A tryptophan sits on a loop of a thioesterase from Paenibacillaceae, followed in the chain by a lysine, a proline and a valine. This loop and the nearby strands, which mix hydrophobic and charged side chains, form the target site for a 65-residue minibinder. All structures and binding outcomes here are computed, and none has been tested by experiment.

Target sequence: MTQEEKQTQLRWYGAPLRVRYQESDQMGVVYHANYLNWFEIGRTEMIRQAGFNYRSMEDRGVLLPVIEINAKYASPARYDDLVTIYTAITDFSRLRLNYTYEVRRVTDEEHQNNVGKVWTEADTLPGELLVTGSTRHVWLNTDWKPVRLDQALPELYTALRSAFTGGEGQKS

Starting binder: SPNMIAPLPAEIKSNPEVRRRYLESFLRLLKAIEEAEEEGDISKEDAEEMARDAKEKLRAYFGLF

Modelled complex:
């Protein structure tokens, strides 16, 4: 069994939003930086659905800096589009956390239906694919030294492990 | 972003200040990993795993390692 086979059943969490005017750039389009902000929204909302938030993690001395980001742009999002930022954990350990992202344009109905849902098949994600991406992270303390998450914040470790594996009791 | 040390790849190629800050962030991270291993806070195996991507990016973008 390869590592890729262990992760073929991704669990996708949706963060619906509407594209704002200030996120649009019609002068040669630097959508690229804006999609980084949307990736952050996606993973932040995923952490919130697990019962945490980045502010409380930082207050407890745990940081999760982004050490690598990639994005592939298929089609641009436009002002006033409804989009959902789909986020999934692709790799998780005591020392690191990696995400994958899909940004999709959705209909009004899909937008309303996406709140609180978890998807387990990537080819069934609602909407038109606009952007894919990934981010890689490491667990550090506020002194910028590596930490083991299972020791530093064991309840978050348990929650993220469940979000990664689809543990028992994952009802929204 | 307080939790962002990685810029987009196009920014690394096109902006020398972005490139310099990215290099510094990776070197700081690798130093922290090495120190944590030496202090016994993480195992050698964990340190190697954590550092692997960072070393690949330093090699790819800056010709280091």
């Amino acid at each position: 069994m390869t590592q890729e086979e262990k992760q073929t059943q991704l669990r996708w969490y949706g963060a619906p939003l509407r594209v704002r005017y200030q996120e649009s750039d019609q002068m040669g389009v630097v959508y690229h930086a804006n999609y980084l902000n949307w990736f952050e929204i996606g993973r932040t909302e995923m952490i919130r659905q697990a019962g945490f938030n980045y502010r409380s993690m930082e207050d407890r001395g745990v940081l999760l800096p982004v050490i690598e980001i990639n994005a592939k742009y298929a089609s641009p999002a436009r002002y006033d589009d409804l989009v959902t930022i789909y986020t999934a954990i692709t790799d998780f350990s005591r020392l690191r956390l990696n995400y994958t992202y899909e940004v999709r344009r959705v209909t009004d109905e899909e937008h309303q239906n996406n709140v609180g849902k978890v998807w387990t098949e990537a080819d069934t994600l609602p909407g038109e694919l606009l952007v894919t991406g990934s981010t890689r992270h490491v667990w550090l303390n506020t002194d910028w030294k590596p930490v083991r998450l299972d020791q530093a914040l064991p309840e978050l470790y348990t929650a993220l492990r469940s979000a990664f594996t689809g543990g028992e009791g994952q009802k929204s | 972003s307080p939790n962002m040390i990685a810029p987009l790849p196009a920014e690394i190629k096109s902006n020398p200040e972005v490139r310099r800050r990215y290099l510094e962030s990776f070197l700081r991270l690798l130093k922290a990993i090495e120190e944590a291993e030496e202090e016994g806070d993480i195992s050698k195996e964990d340190a190697e795993e954590m550092a692997r991507d960072a070393k690949e990016k330093l090699r790819a973008y800056f010709g280091l390692f």

Each step makes one or more mutations in the reference, meaning the best binder so far. At first that is the starting binder, which has no reliably predicted position on the target.

Does Pro7→Ser, in a binder loop, make binding tighter?

Result: No, predicted binding is weaker. Serine frees a backbone that proline restrains, but neither version settles convincingly on the target, so contacts cannot explain the loss.

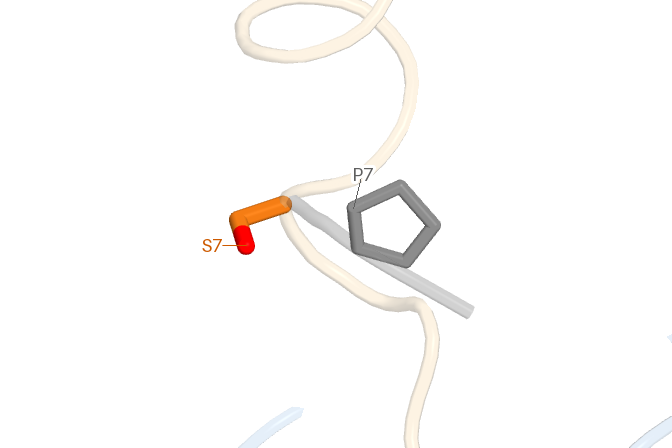
Pro7→Ser with the old binder overlaid on the new pose, old side chain gray and new orange; target residues, blue in close-ups, are too distant to appear. In every panel, a dashed line is a polar contact in that particular model; the text follows the consensus of the predictions, so the two can differ.

Is Leu8→Glu, next along the loop, likely to make the binder stickier?

Result: No, it is predicted to be less sticky. A charge replaces a hydrophobic side chain, though without a dependable pose for either binder, the reason for the drop stays open.

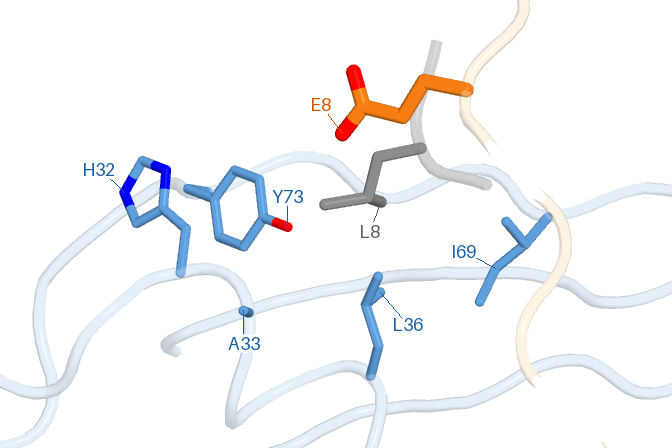
Leu8→Glu with target His32, Ala33, Leu36, Ile69 and Tyr73.

Which way does affinity shift with Arg28→Val in helix 2 and Glu49→Tyr in helix 3?

Result: Downward, by prediction. Both mutations remove a charge. Their effects cannot be separated, and the binder's placement remains uncertain.

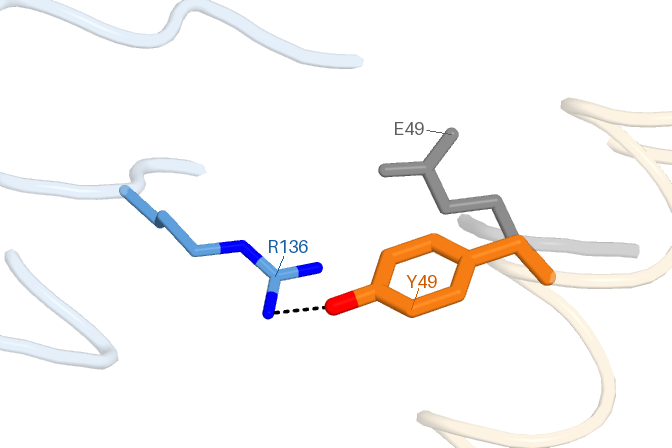
Glu49→Tyr with target Arg136, the old binder overlaid on the new pose.

Would Glu49→Arg alone give a better or a worse binder?

Result: A worse one, as modeled. Reversing this charge on helix 3 yields no trustworthy contacts to interpret.

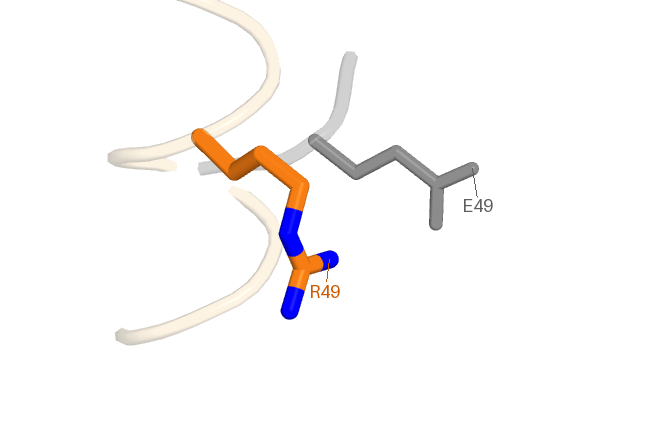
Glu49→Arg, the old binder overlaid on the new pose, with no target residue near enough to draw.

If you introduce Ala6→Phe in the early loop, does binding go down?

Result: Yes, predicted binding drops. A methyl group becomes a bulky ring, but the pose is too uncertain to show why that hurts. The starting binder remains the reference.

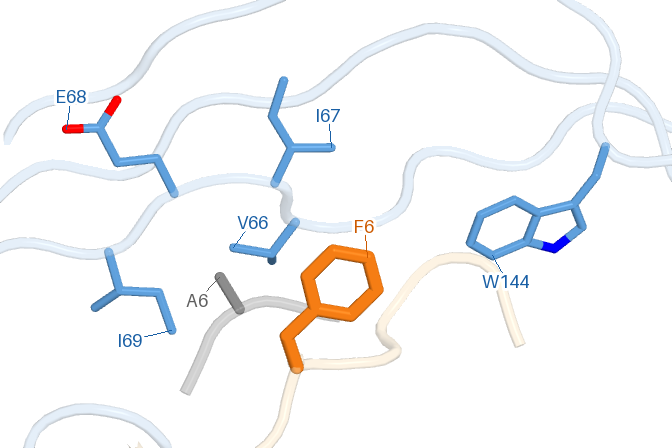
Ala6→Phe with target Val66, Ile67, Glu68, Ile69 and Trp144.

Does the binder hold more tightly with Ala60→Lys in helix 3?

Result: Yes, it is predicted to bind far more tightly. The binder now has a well-defined position, where Lys60 forms a salt bridge with Glu68 on a target strand. A long, positive side chain offers a pairing that alanine cannot, which plausibly helps fix the helix in place. This variant becomes the reference.

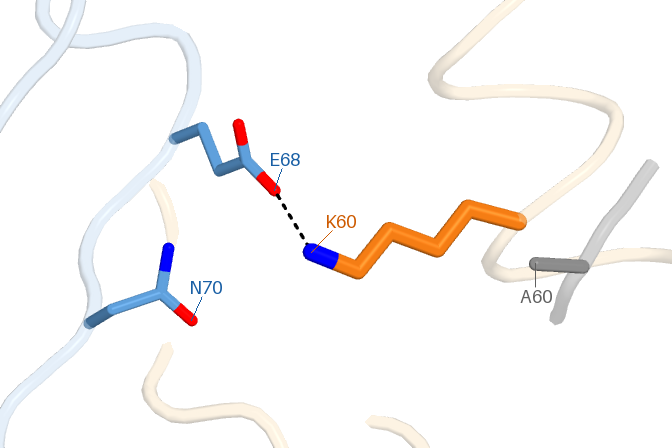
Ala60→Lys with target Glu68 and Asn70.

Are Glu35→Asp in helix 2 and Tyr61→His in helix 3 likely to make it stickier?

Result: No, it is expected to be far less sticky, and its placement becomes uncertain again. In the reference, Glu35 only grazes target Lys145, while Tyr61 lies against target Glu68 and hydrogen-bonds to it. The shorter histidine may fail to reproduce that bond, although this step alone cannot assign the blame.

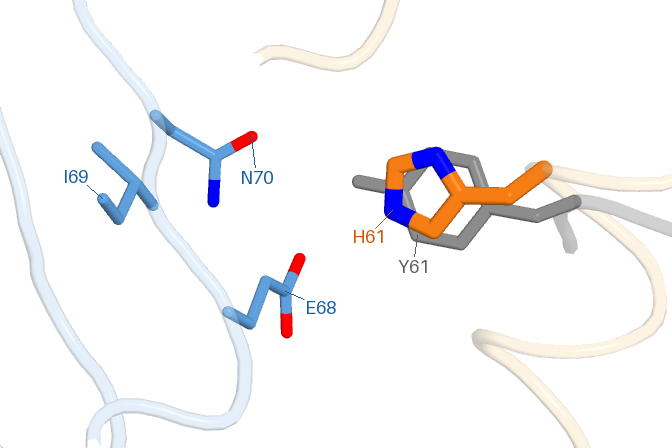
Tyr61→His with target Glu68, Ile69 and Asn70.

In which direction does Asp41→Leu, in the loop between helices 2 and 3, move affinity?

Result: Sharply upward, by prediction. Asp41 made only marginal contact with target Arg148, whereas Leu41 rests against target Lys145. Binder Glu39 also gains contact with that lysine, and binder Ile42 with target Val147, while binder Phe26 leaves target Ile67.

Lysine has a hydrocarbon stem below its charged tip, so leucine is a reasonable neighbor and may help the two loops fit together. Leu41 joins Lys60 in the reference.

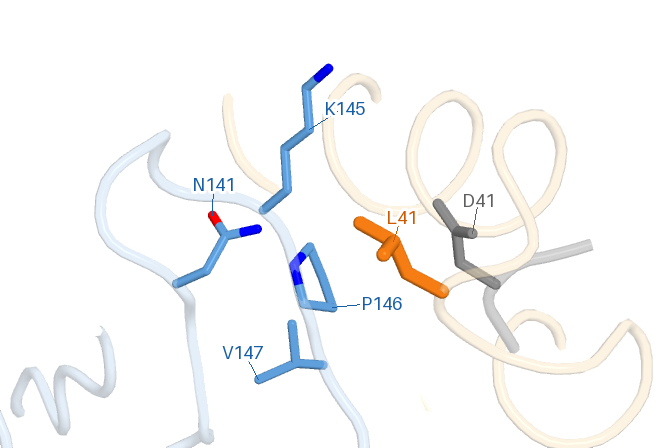
Asp41→Leu with target Asn141, Lys145, Pro146 and Val147.

Would you judge the binder better or worse with Ala6→Met?

Result: Much worse, as modeled. Ala6 lies along the target from Val66 to Ile69, and its backbone hydrogen-bonds to that of Val66. Methionine loses this bond and the contact with target Glu68. A larger side chain probably holds the backbones apart, an idea consistent with the earlier loss from phenylalanine.

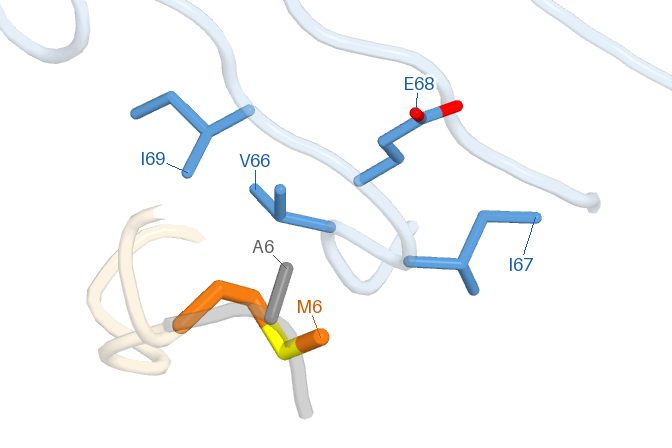
Ala6→Met with target Val66, Ile67, Glu68 and Ile69.

If you make Leu29→Ile in helix 2, does binding fall?

Result: Yes, computed binding falls. Leu29 has no persistent target contact, while Ile29 brushes target Ile67 and Trp144. Binder Asn3 also gains hydrogen bonds to target Glu58 and the Val66 backbone. These gains do not explain the decline; perhaps isoleucine, which branches close to the backbone, suits the helix less well.

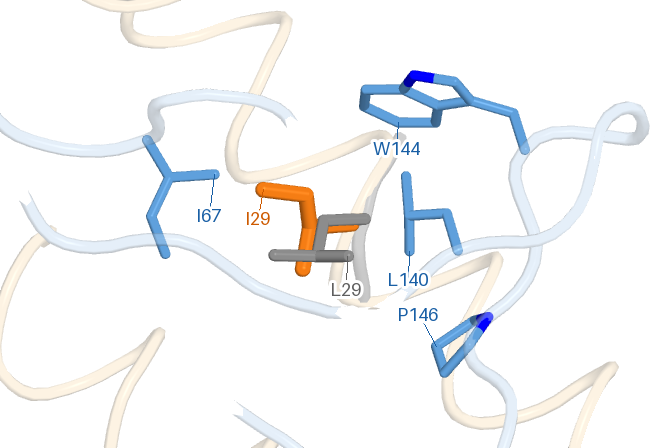
Leu29→Ile with target Ile67, Leu140, Trp144 and Pro146.

Do Met50→Leu and Lys57→Leu, both in helix 3, tighten binding?

Result: Yes, predicted binding is tighter. Leu50 keeps methionine's contacts with target Leu95 and Pro146 but loses Val138. Lys57 formed a salt bridge with target Glu68, yet sat near the like charge of target Arg136; Leu57 fits against both and reaches target Ile67. Elsewhere, binder Glu35 settles against target Lys145, and target Arg96 gains a contact with binder Glu49 and a salt bridge with binder Asp53.

Relieving repulsion while adding hydrophobic contact may outweigh the lost bridge, but neither mutation is tested alone. Both enter the reference.

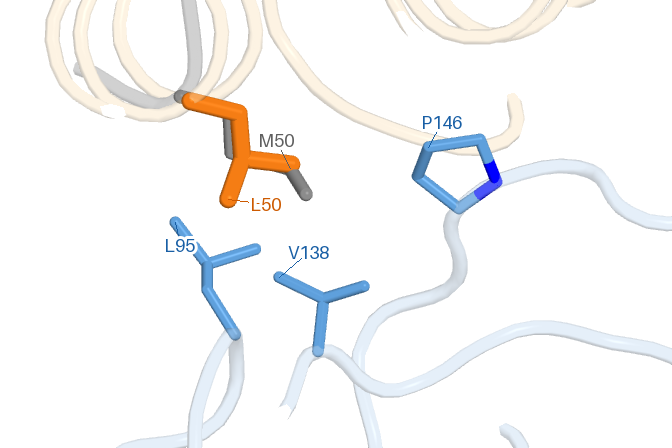
Met50→Leu with target Leu95, Val138 and Pro146.

Is Glu35→Asp by itself likely to make this reference stickier?

Result: No, predicted binding is essentially unchanged. Glu35 now lies against target Lys145 and forms a salt bridge, whereas the shorter aspartate scarcely reaches it. That bridge therefore seems dispensable. This also casts suspicion on Tyr61→His in the earlier pair, though the reference was different then. Glu35 stays.

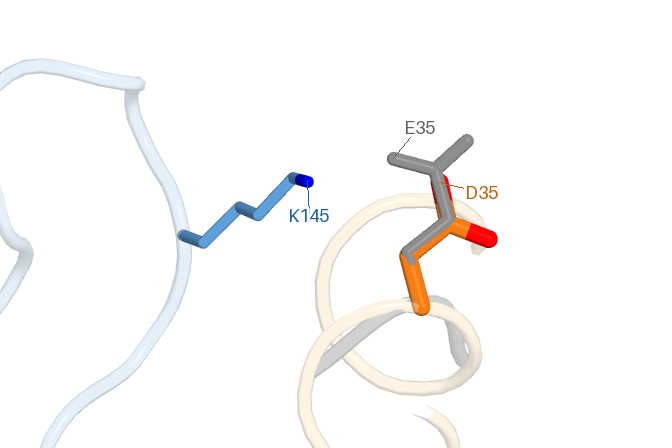
Glu35→Asp with target Lys145.

Where does affinity go when Ala6→Tyr accompanies Glu35→Asp?

Result: Downward, by prediction. Asp35 again makes little contact with target Lys145, and since that mutation is neutral alone, tyrosine is the likely cause. Tyr6 touches target Val66 and Ile69 but loses alanine's backbone hydrogen bond and its contacts with target Ile67 and Glu68. Like phenylalanine and methionine, it appears too large here.

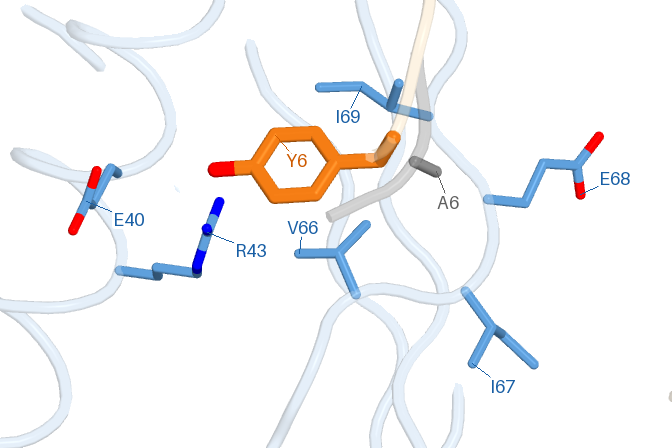
Ala6→Tyr with target Glu40, Arg43 and Val66 through Ile69.

Do Arg28→Lys and Leu57→Phe together make a better or a worse binder?

Result: A worse one, as modeled. Arg28 leans on target Trp144, a contact that lysine does not sustain. Phe57 has the same target neighbors as leucine, but the salt bridge from binder Glu56 to target Arg136 disappears. Arginine's flat end may suit the tryptophan ring better, or phenylalanine may disturb Arg136; either or both could matter.

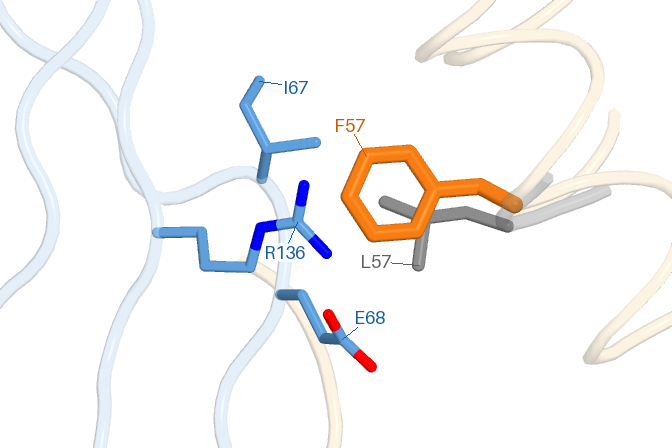
Leu57→Phe with target Ile67, Glu68 and Arg136.

If you combine Ala36→Ser in helix 2 with Leu57→Ile, does binding go down?

Result: No, predicted binding holds about steady. Ser36 keeps alanine's contact with target Pro146 and adds a hydrogen bond to its backbone. Ile57 still meets target Ile67, Glu68 and Arg136, and binder Phe26 regains contact with Ile67. These similarly sized replacements seem tolerated together, but the added contacts bring no clear gain, so the reference stands.

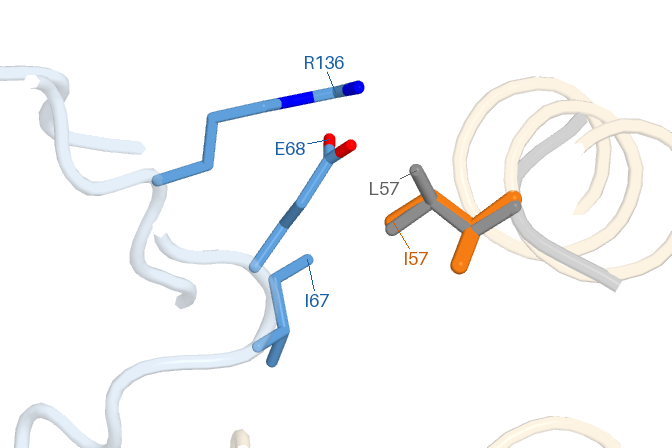
Leu57→Ile with target Ile67, Glu68 and Arg136.

Does the binder grip more tightly with Ala36→Glu and the loop mutation Ile42→Met?

Result: No, predicted binding is far weaker, and the binder can no longer be placed reliably. In the reference, both residues sit against target Pro146, and Ile42 also meets target Val147. A large, charged glutamate may not fit there, or methionine may lack the shape that isoleucine supplies. The pair leaves the cause unresolved.

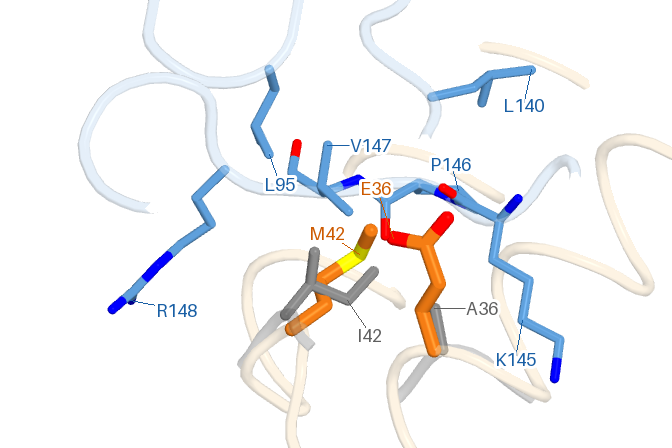
Ala36→Glu and Ile42→Met, overlaid on the earlier pose, with target Leu95, Leu140 and Lys145 through Arg148.

The best design overall carries Asp41→Leu, Met50→Leu, Lys57→Leu and Ala60→Lys. It has a confidently modeled interface and is predicted to bind far better than the starting binder.

Final binder: SPNMIAPLPAEIKSNPEVRRRYLESFLRLLKAIEEAEEEGLISKEDAEELARDAKELLRKYFGLF

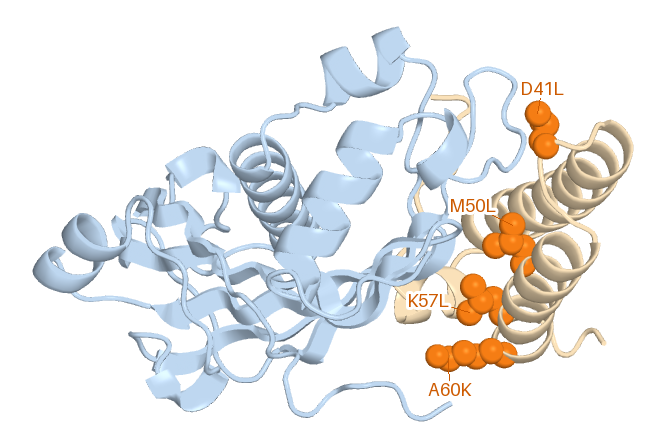
The final complex, target pale blue and binder pale orange, with side chains that differ from the start as orange spheres.

What does this target want from a binder? At target Glu68, the predictions favor a positive partner, Lys60, beside a hydrogen-bonding aromatic, Tyr61. They also favor leucines at binder positions 50 and 57, taken as a pair, with an uncharged aliphatic side chain seeming to suit the spot between target Glu68 and Arg136. Along the target loop from Trp144 to Val147, they favor hydrophobic Leu41 and support keeping Arg28, a small residue at 36 and Ile42, though those three are changed only in paired mutations. Binder position 6 is best kept small, apparently so that its backbone can pair with target Val66.

Acidic residues on helix 3 complete the modeled interface: binder Asp46 pairs with target Arg94 and Arg148, Glu49 and Asp53 with target Arg96, and Glu56 with target Arg136. The predictions argue against bulk at binder position 6, serine at 7, isoleucine at 29, arginine at 49, and glutamate at 8, where leucine meets target Leu36. They favor side chains whose size and charge suit their surroundings over contacts added for their own sake.